A proline on a strand of YycD, an uncharacterized protein from Bacillus subtilis, lay where the heavy and light chains of a designed antibody Fv met their target. All structures and binding changes described here were computed rather than measured.

The target sequence was: MIKKYAITPNVDADGWFIEVENVAPTALYTSKDAAIEKAKQVAKENSPSKLVIYDQFKNVEEEHSF

The starting design, numbered sequentially along each chain, was: VH: EVQLVQSGAEVKKPGSSVKVSCKASGGNFREALISWVRQAPGQGLEWMGGIILLFDFTNYAQKFQGRVTITADESTSTAYMELSSLRSEDTAVYYCAREDLYSPLGFDSWGQGTLVTVSS VL: NFMLTQPHSVSESPGKTVTISCTRSSGSVGSTSIYWYQQRPGSAPTTVIYRNDNRASGVPDRFSGSIDSSSNSASLTISGLKTEDEADYYCQSVDKSNEFLVFGGGTKLTVL

Computed backbone of the complex, before any changes:
């Protein structure tokens, strides 16, 4: 089964969640780049996996497969 | 099936600290949220904080910020909660509880609870 | 930054139906999931309902969960009450602004 991760903004777009496939609670970061770097690290370690990065309007910005 | 076994009851004096352990067996310790929830006598459940090793992430309820420290040791599959500057109001049963990050059905395991009594 | 309010106690006879409410103080109850836990005296809680209306494994189908957006509340409904249902019941949700877990105050169910 492919593990799925997402980077999503919080309500005010001043923080960024790493979400694991429909799970709450999630980890919250103040830096989008830090959240992405950590999520890529985790996704690579747990291949096969997919990471979807959303922008501040909750539209898909990037997708990565590992 | 995941089992959580907590350290034994403690009697503490005001102003001291307590550190409660929670050892997991079964499941994937790194891929879980381990939360700490306390219950004062005759009262309800109160979330204190939690840890997710997969993301190196720790979160604390505002009421306990500055007094609680939650850590974990992956090599022993053990989480710890340390509460400092104890007061009589901190007398409670302290539970650890686990939620699987990849199959999240709420808390799927609870420890048996650790009674901490703070008395002068 | 919200509270979940439950009645302090409810009671009902065996075979009847009881509903335990869980009212959210601010923001929509539908914006996050609601969980329900059962706690018998002297025991740790166990999950009854996850994500609003899903029964945990081993939970009888007489337990059900629902959401009512008009009253901004969640409900746990127990039909065909049995004496073993006598317990404390807690609702819980997550504040997505800070990832804090929020518990309701708890409801003592008495089966008479």
């Amino acid at each position: 089964m492919i593990k799925k991760y997402a980077i999503t903004p919080n309500v005010d777009a001043d923080g960024w969640f790493i979400e694991v496939e429909n799970v709450a609670p999630t980890a919250l970061y103040t830096s989008k780049d830090a959240a992405i770097e950590k999520a890529k690290q985790v996704a690579k370690e747990n291949s096969p996996s997919k990471l979807v990065i959303y922008d501040q309007f909750k539209n898909v910005e990037e997708e990565h497969s590992f | 099936e995941v089992q959580l076994v907590q350290s034994g009851a403690e009697v503490k004096k005001p102003g001291s600290s307590v550190k409660v352990s929670c050892k997991a067996s079964g499941g994937n310790f790194r891929e879980a949220l381990i939360s700490w929830v306390r219950q004062a006598p005759g009262q309800g459940l109160e979330w204190m904080g939690g840890i997710i090793l997969l993301f190196d992430f720790t979160n604390y309820a505002q009421k306990f910020q500055g007094r609680v420290t939650i850590t974990a040791d992956e090599s022993t599959s053990t989480a710890y909660m340390e509460l400092s500057s104890l007061r009589s109001e901190d007398t409670a049963v302290y539970y650890c509880a686990r939620e699987d990050l990849y199959s999240p059905l709420g808390f799927d395991s609870w420890g048996q609870g650790t009674l901490v009594t703070v008395s002068s | 930054n919200f509270m979940l309010t439950q009645p302090h106690s409810v009671s009902e006879s065996p075979g009847k139906t009881v509903t335990i409410s869980c009212t959210r103080s601010s923001g929509s109850v539908g914006s996050t999931s609601i969980y329900w836990y059962q706690q018998r005296p002297g025991s740790a809680p166990t999950t009854v309902i996850y994500r609003n209306d899903n029964r945990a494994s081993g939970v009888p189908d007489r337990f059900s969960g629902s959401i009512d957006s008009s009253s901004n509340s969640a409900s746990l409904t127990i039909s065909g009450l049995k004496t073993e249902d006598e317990a404390d019941y807690y609702c819980q949700s997550v504040d997505k602004s800070n990832e804090f877990l929020v518990f309701g105050g708890g409801t003592k169910l008495t089966v008479l």

That proline, target Pro25, was enclosed by heavy Leu33, light Leu101 and light Glu99. In the CDR-H2 loop, heavy Phe55 rested against target Ile18, Val20, Ala27 and Val42 and made a backbone hydrogen bond to target Tyr29. Beside it, heavy Leu54 touched target Val42, heavy Asp56 paired with target Lys38, and heavy Phe57 covered target Ala27 and Leu28. Heavy Tyr102 in CDR-H3 lay against target Lys3, Tyr5 and Val20, while heavy Glu31 formed a salt bridge with the same lysine.

When the first step put tyrosine in place of both heavy Phe55 and Phe57, and valine in place of heavy Leu101, predicted binding declined. The variant could not be placed reliably on the target, so its contacts were unknown. A hydroxyl at position 55 may have been costly among nonpolar side chains that could not replace its hydrogen bonds to water. The starting design was kept.

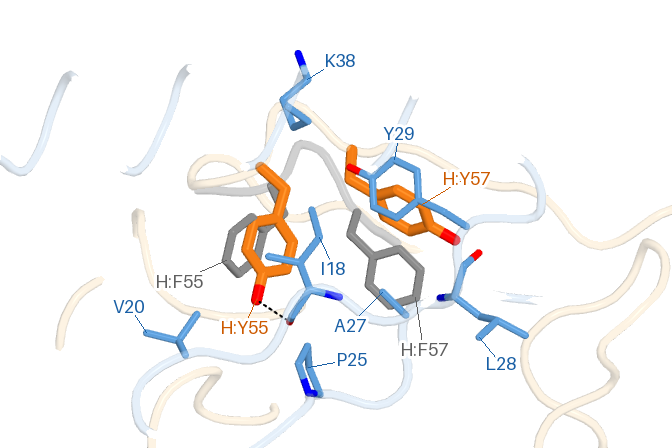
Tyrosine in place of heavy Phe55 and Phe57, with old side chains gray, new ones orange, and target residues including Ile18, Val20 and Leu28 blue. Dashes in these pictures mark polar contacts in a single prediction; only those that persist from model to model count as bonds in the text.

The second step, with glutamine in place of heavy Asp56, tryptophan in place of heavy Phe57 and phenylalanine in place of heavy Leu101, weakened predicted affinity and was discarded. No dependable pose emerged. Glutamine lacked the charge needed for the salt bridge to target Lys38, and the larger rings may have crowded the interface, but these effects could not be separated.

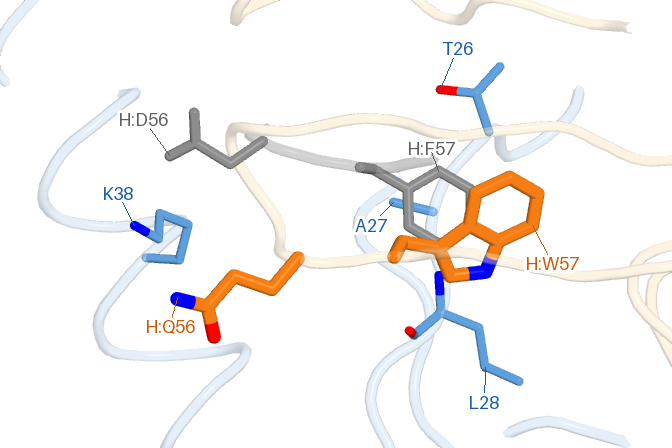
Tryptophan in place of heavy Phe57 and glutamine in place of heavy Asp56, with target Ala27, Leu28 and Lys38.

With phenylalanine in place of heavy Ile52, tyrosine in place of heavy Phe55 and leucine in place of heavy Tyr102, the modelled interface was less stable and its geometry uncertain. Ile52 had only grazed target Pro25, whereas the other two residues had made broad contacts. Leucine could supply neither the flat ring of Tyr102 nor its hydrogen bond to target Tyr5.

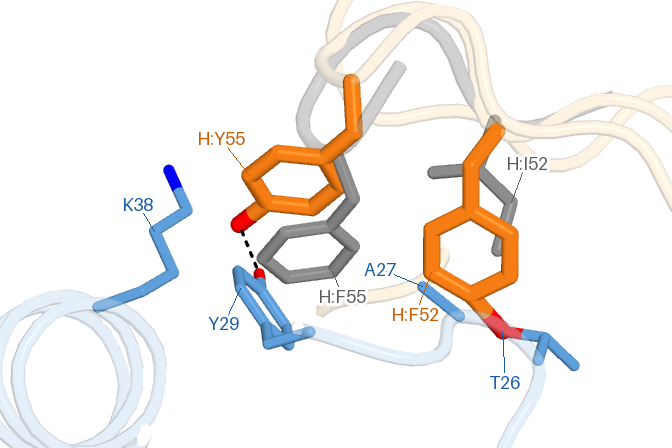
Tyrosine in place of heavy Phe55 and phenylalanine in place of heavy Ile52, the old binder overlaid on the new pose, with target Thr26, Ala27 and Tyr29.

The variant with glutamine in place of heavy Leu33 and phenylalanine in place of heavy Tyr102 was predicted to bind about as tightly as the starting design, and was not adopted. This suggested that neither the leucine against target Pro25 nor the tyrosine hydroxyl was essential, although there was no trustworthy pose to confirm it.

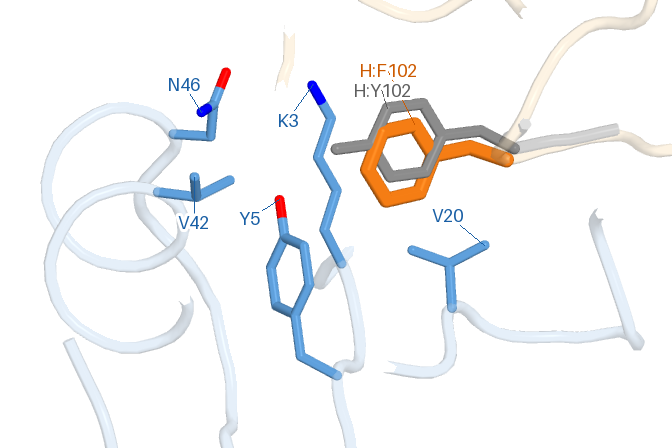
Phenylalanine in place of heavy Tyr102, with target Lys3, Tyr5 and Val20.

Glycine in place of heavy Phe55, glutamate in place of heavy Asp56 and phenylalanine in place of light Lys96 gave reason to expect weaker binding. The new contacts were unresolved. Glutamate kept the charge, and the lysine had only skimmed the target, so removing the ring from the hydrophobic patch around target Ile18 seemed the likeliest cause.

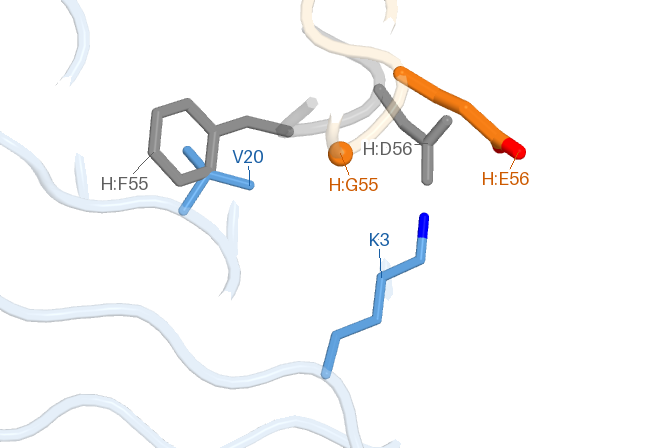
Glycine in place of heavy Phe55 and glutamate in place of heavy Asp56, the old binder overlaid on the new pose, with target Lys3 and Val20.

In a word, the prediction for isoleucine in place of heavy Leu101, tyrosine in place of light Ile34 and aspartate in place of light Glu99 was neutral. The isoleucine settled against target Val23, and the tyrosine made no lasting contact. The shorter acid preserved the glutamate's packing against target Phe17, Pro25 and Thr26 and its hydrogen bonds to Thr26. Elsewhere, new packing at target Asn22 and Pro25 may have offset the loss of the salt bridge to target Lys3. The starting design still stood.

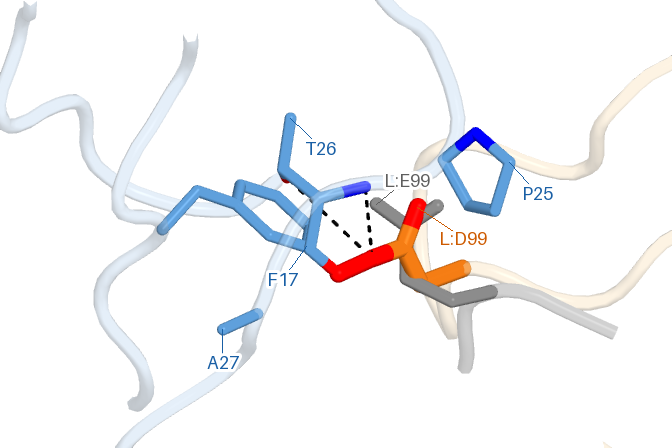
Aspartate in place of light Glu99, with target Phe17, Pro25 and Thr26.

When tyrosine in place of heavy Phe57, glutamate in place of heavy Thr58 and arginine in place of light Lys96 were introduced, predicted binding improved slightly. The tyrosine covered the same target residues as before, and position 58 stayed out of steady contact. The clearest change was in CDR-L3, where the lysine had merely brushed target Phe17 but the arginine lay against it and formed a salt bridge with target Glu19. Its longer reach and flat, charged tip plausibly suited an aromatic ring beside an acid. All three replacements were carried forward.

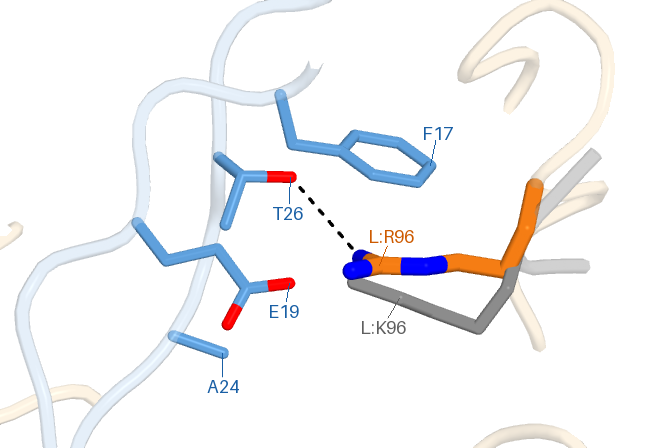
Arginine in place of light Lys96, with target Phe17 and Glu19.

The next step, with isoleucine in place of heavy Tyr57, tyrosine in place of heavy Leu101 and threonine in place of heavy Pro104, left predicted affinity about where it was. The pose shifted. Isoleucine added contact with target Tyr29, threonine stayed on target Val23, and the new tyrosine exchanged target Pro25 for Val20 and hydrogen bonds to the backbone of Ile18 and Glu19. The new contacts brought no net benefit, and the variant was set aside.

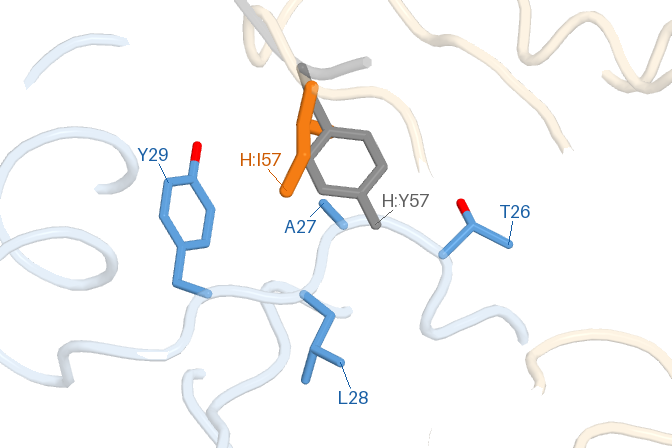
Isoleucine in place of heavy Tyr57, with target Ala27, Leu28 and Tyr29.

With glycine in place of each of heavy Glu99, Ser103 and Pro104, the modelled interface was probably less stable. CDR-H3 gave up the glutamate's contact with target Pro25 and most of the proline's hold on target Val23, while the serine had no steady contact to lose. Three glycines may also have made the loop more costly to order on binding.

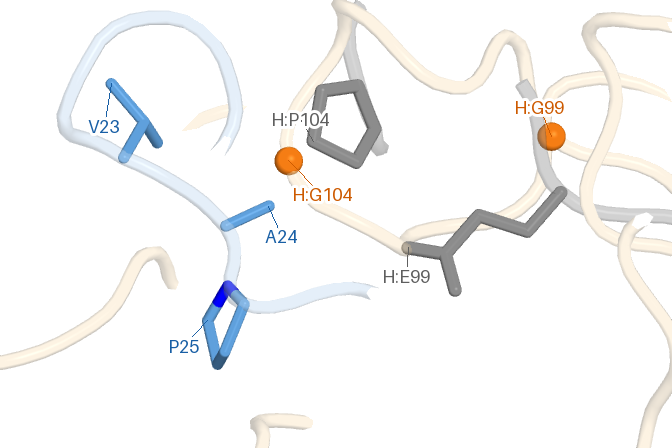
Glycine in place of heavy Pro104 and Glu99, with target Val23, Ala24 and Pro25.

The variant with methionine in place of both heavy Leu54 and Phe55, and tryptophan in place of heavy Tyr57, was predicted to bind far less tightly than the best design so far. It had no reliable pose. The old side chains had together covered target Ile18, Ala27, Leu28, Lys38 and Val42. Since the replacements were also hydrophobic, the result suggested that this surface needed a particular shape as well as nonpolar character.

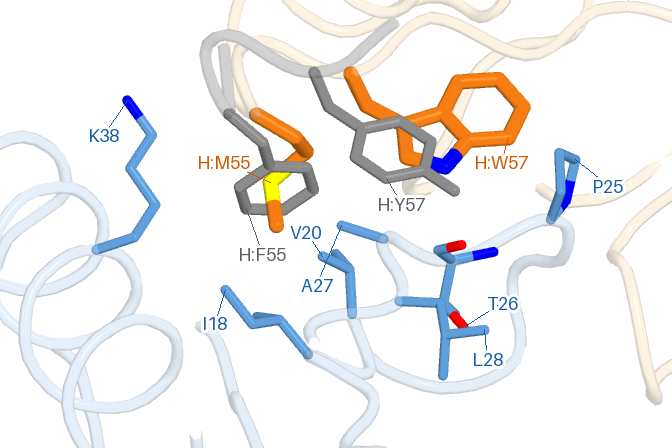
Methionine in place of heavy Phe55 and tryptophan in place of heavy Tyr57, with target Ile18, Val20, Ala27 and Leu28.

Phenylalanine in place of heavy Tyr57, with alanine in place of both heavy Glu99 and light Phe100, was expected to make binding neither stronger nor weaker. The ring still covered target Ala27 and Leu28, heavy Ala99 still met target Pro25, and light position 100 remained without a steady partner. Neighbouring contacts were traded, with light Arg51 taking over target Val23 from heavy Pro104. None of these replacements was kept.

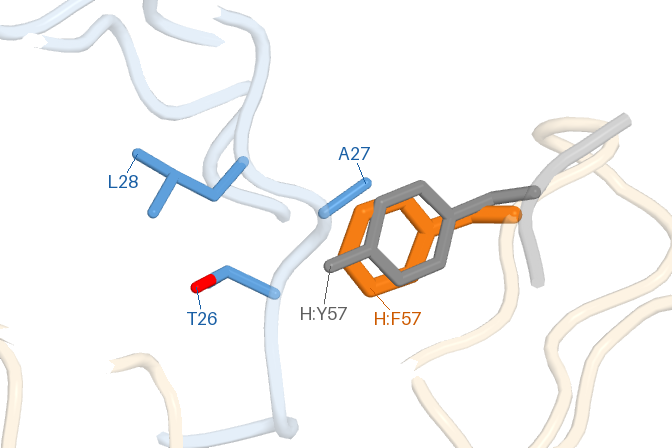
Phenylalanine in place of heavy Tyr57, with target Thr26, Ala27 and Leu28.

For tyrosine in place of heavy Glu99, isoleucine in place of heavy Pro104 and leucine in place of light Arg96, the prediction in a word was worse. The binding geometry was unclear, but leucine could not have maintained the salt bridge to target Glu19. Added bulk near target Pro25 and Val23 may also have contributed.

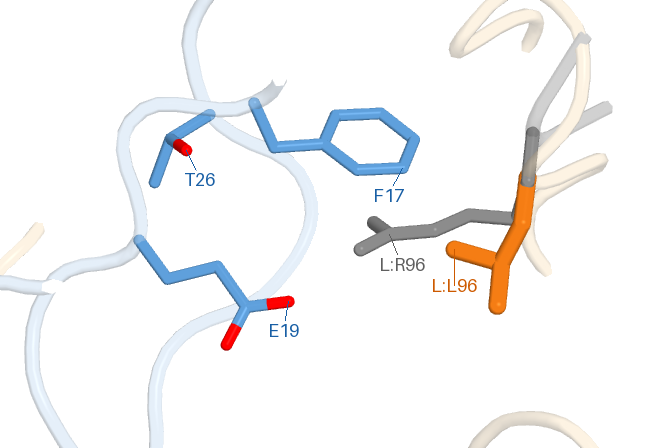
Leucine in place of light Arg96, with target Phe17, Glu19 and Thr26.

When valine was put in place of heavy Asp100 and leucine in place of heavy Tyr102, predicted binding declined, and no convincing pose was found. The aspartate had no steady target contact, though it may have shaped the loop. Both variants with leucine at 102 had now lost ground while the one with phenylalanine had not, suggesting that target Lys3, Tyr5 and Val20 preferred an aromatic face.

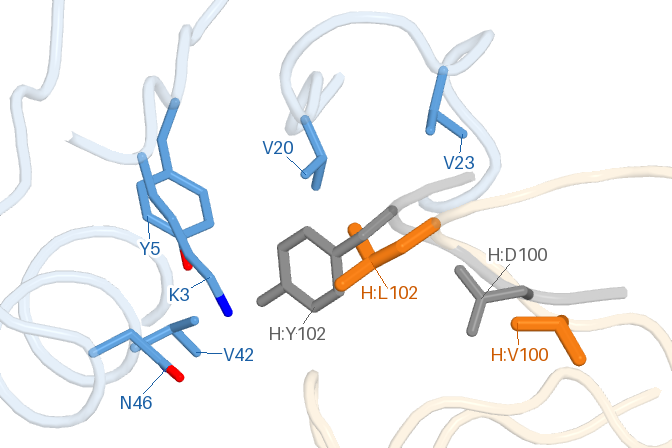
Leucine in place of heavy Tyr102 and valine in place of heavy Asp100, with target Lys3, Tyr5 and Val20.

A step with tyrosine in place of heavy Ser103, glycine in place of heavy Pro104 and phenylalanine in place of light Val94 improved predicted affinity and gave a new best design so far. The contacts did not explain the gain. The tyrosine only brushed target Val23, glycine touched it less than proline had, and light position 94 made no consistent contact before or after.

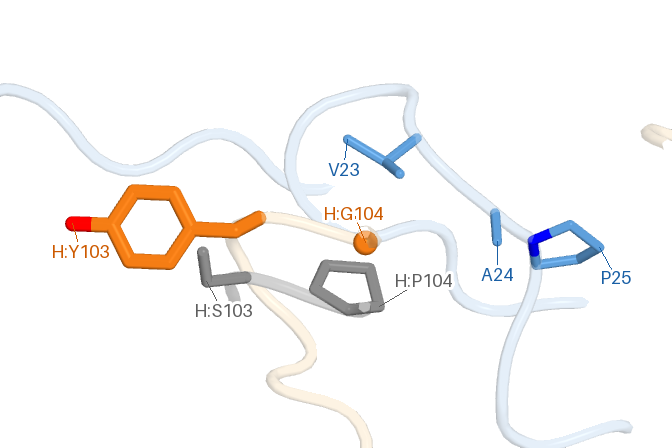
Glycine in place of heavy Pro104 and tyrosine in place of heavy Ser103, with target Val23, Ala24 and Pro25.

With proline in place of light Ala56 and glycine in place of light Glu99, the modelled interface was far more stable, and both replacements were retained. By this stage the glutamate had been only loosely touching target Phe17, Pro25 and Thr26. Glycine made little contact itself, but light Phe94 now packed against target Phe17. Removing a poorly engaged acid may have let that ring approach. Position 56, in CDR-L2, had no steady contact in either form, though an indirect effect of the proline could not be excluded.

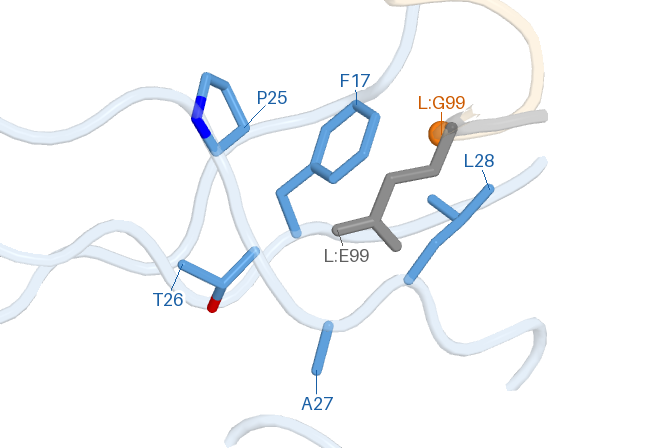
Glycine in place of light Glu99, with target Phe17, Pro25, Thr26 and Leu28.

The variant with phenylalanine in place of heavy Tyr57 and proline in place of heavy Gly104 was predicted to bind slightly more tightly than the best design so far, and was adopted. Both replacements restored starting residues. Phenylalanine gave up a hydrogen bond to the backbone of target Leu28 but kept the packing there, while proline regained firm contact with target Val23 and may have stiffened CDR-H3.

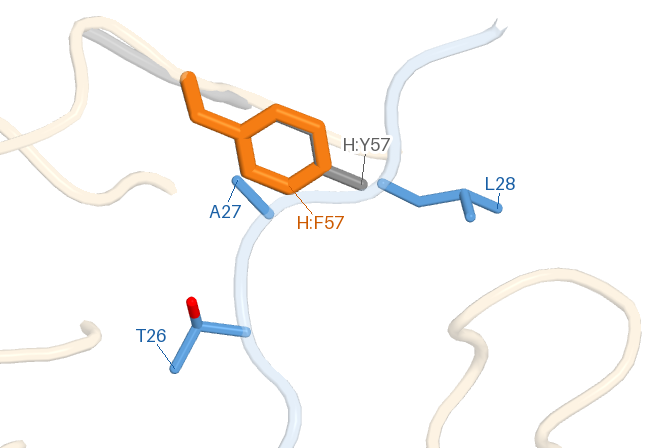
Phenylalanine in place of heavy Tyr57, with target Thr26, Ala27 and Leu28.

This last variant was the best design overall: VH: EVQLVQSGAEVKKPGSSVKVSCKASGGNFREALISWVRQAPGQGLEWMGGIILLFDFENYAQKFQGRVTITADESTSTAYMELSSLRSEDTAVYYCAREDLYYPLGFDSWGQGTLVTVSS VL: NFMLTQPHSVSESPGKTVTISCTRSSGSVGSTSIYWYQQRPGSAPTTVIYRNDNRPSGVPDRFSGSIDSSSNSASLTISGLKTEDEADYYCQSFDRSNGFLVFGGGTKLTVL

It was predicted to bind far better than the start, with a confidently modelled interface. It carried heavy Glu58 and Tyr103 and light Pro56, Phe94, Arg96 and Gly99. Light Phe94 now lay against target Phe17 and Pro25, and light Arg96 and Ser97 extended the hydrogen bonding to target Thr8, Asn10 and Val11.

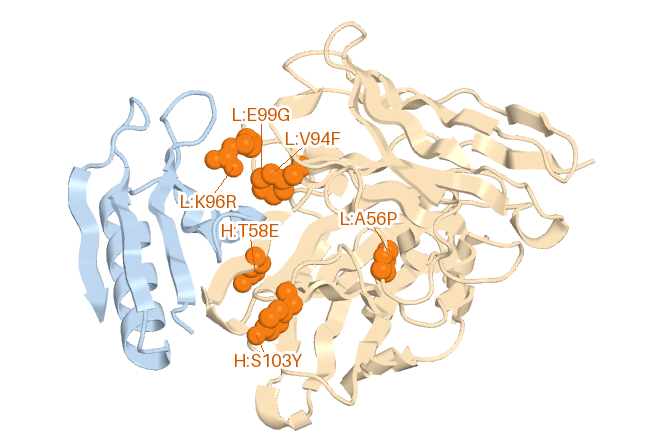
The whole final complex, with the target pale blue, the binder pale orange and side chains that differ from the start as orange spheres.

Because replacements always came in groups, the preferences of single positions remained inferences. The predictions favored a hydrophobic CDR-H2, with heavy Leu54 and Phe55 on the patch formed by target Ile18, Val20, Ala27 and Val42, and heavy Asp56 paired with target Lys38. Heavy position 57 accepted phenylalanine, tyrosine or isoleucine. In CDR-H3 they favored an aromatic ring at heavy 102 and, more weakly, proline at heavy 104 against target Val23. Around target Phe17 and Glu19 they favored arginine at light 96 and phenylalanine at light 94, with glycine at light 99. The choices to avoid, seen only in variants predicted to bind worse, included tyrosine, methionine or glycine at heavy 55, glutamine or glutamate at heavy 56, tryptophan at heavy 57, and leucine at heavy 102 or light 96.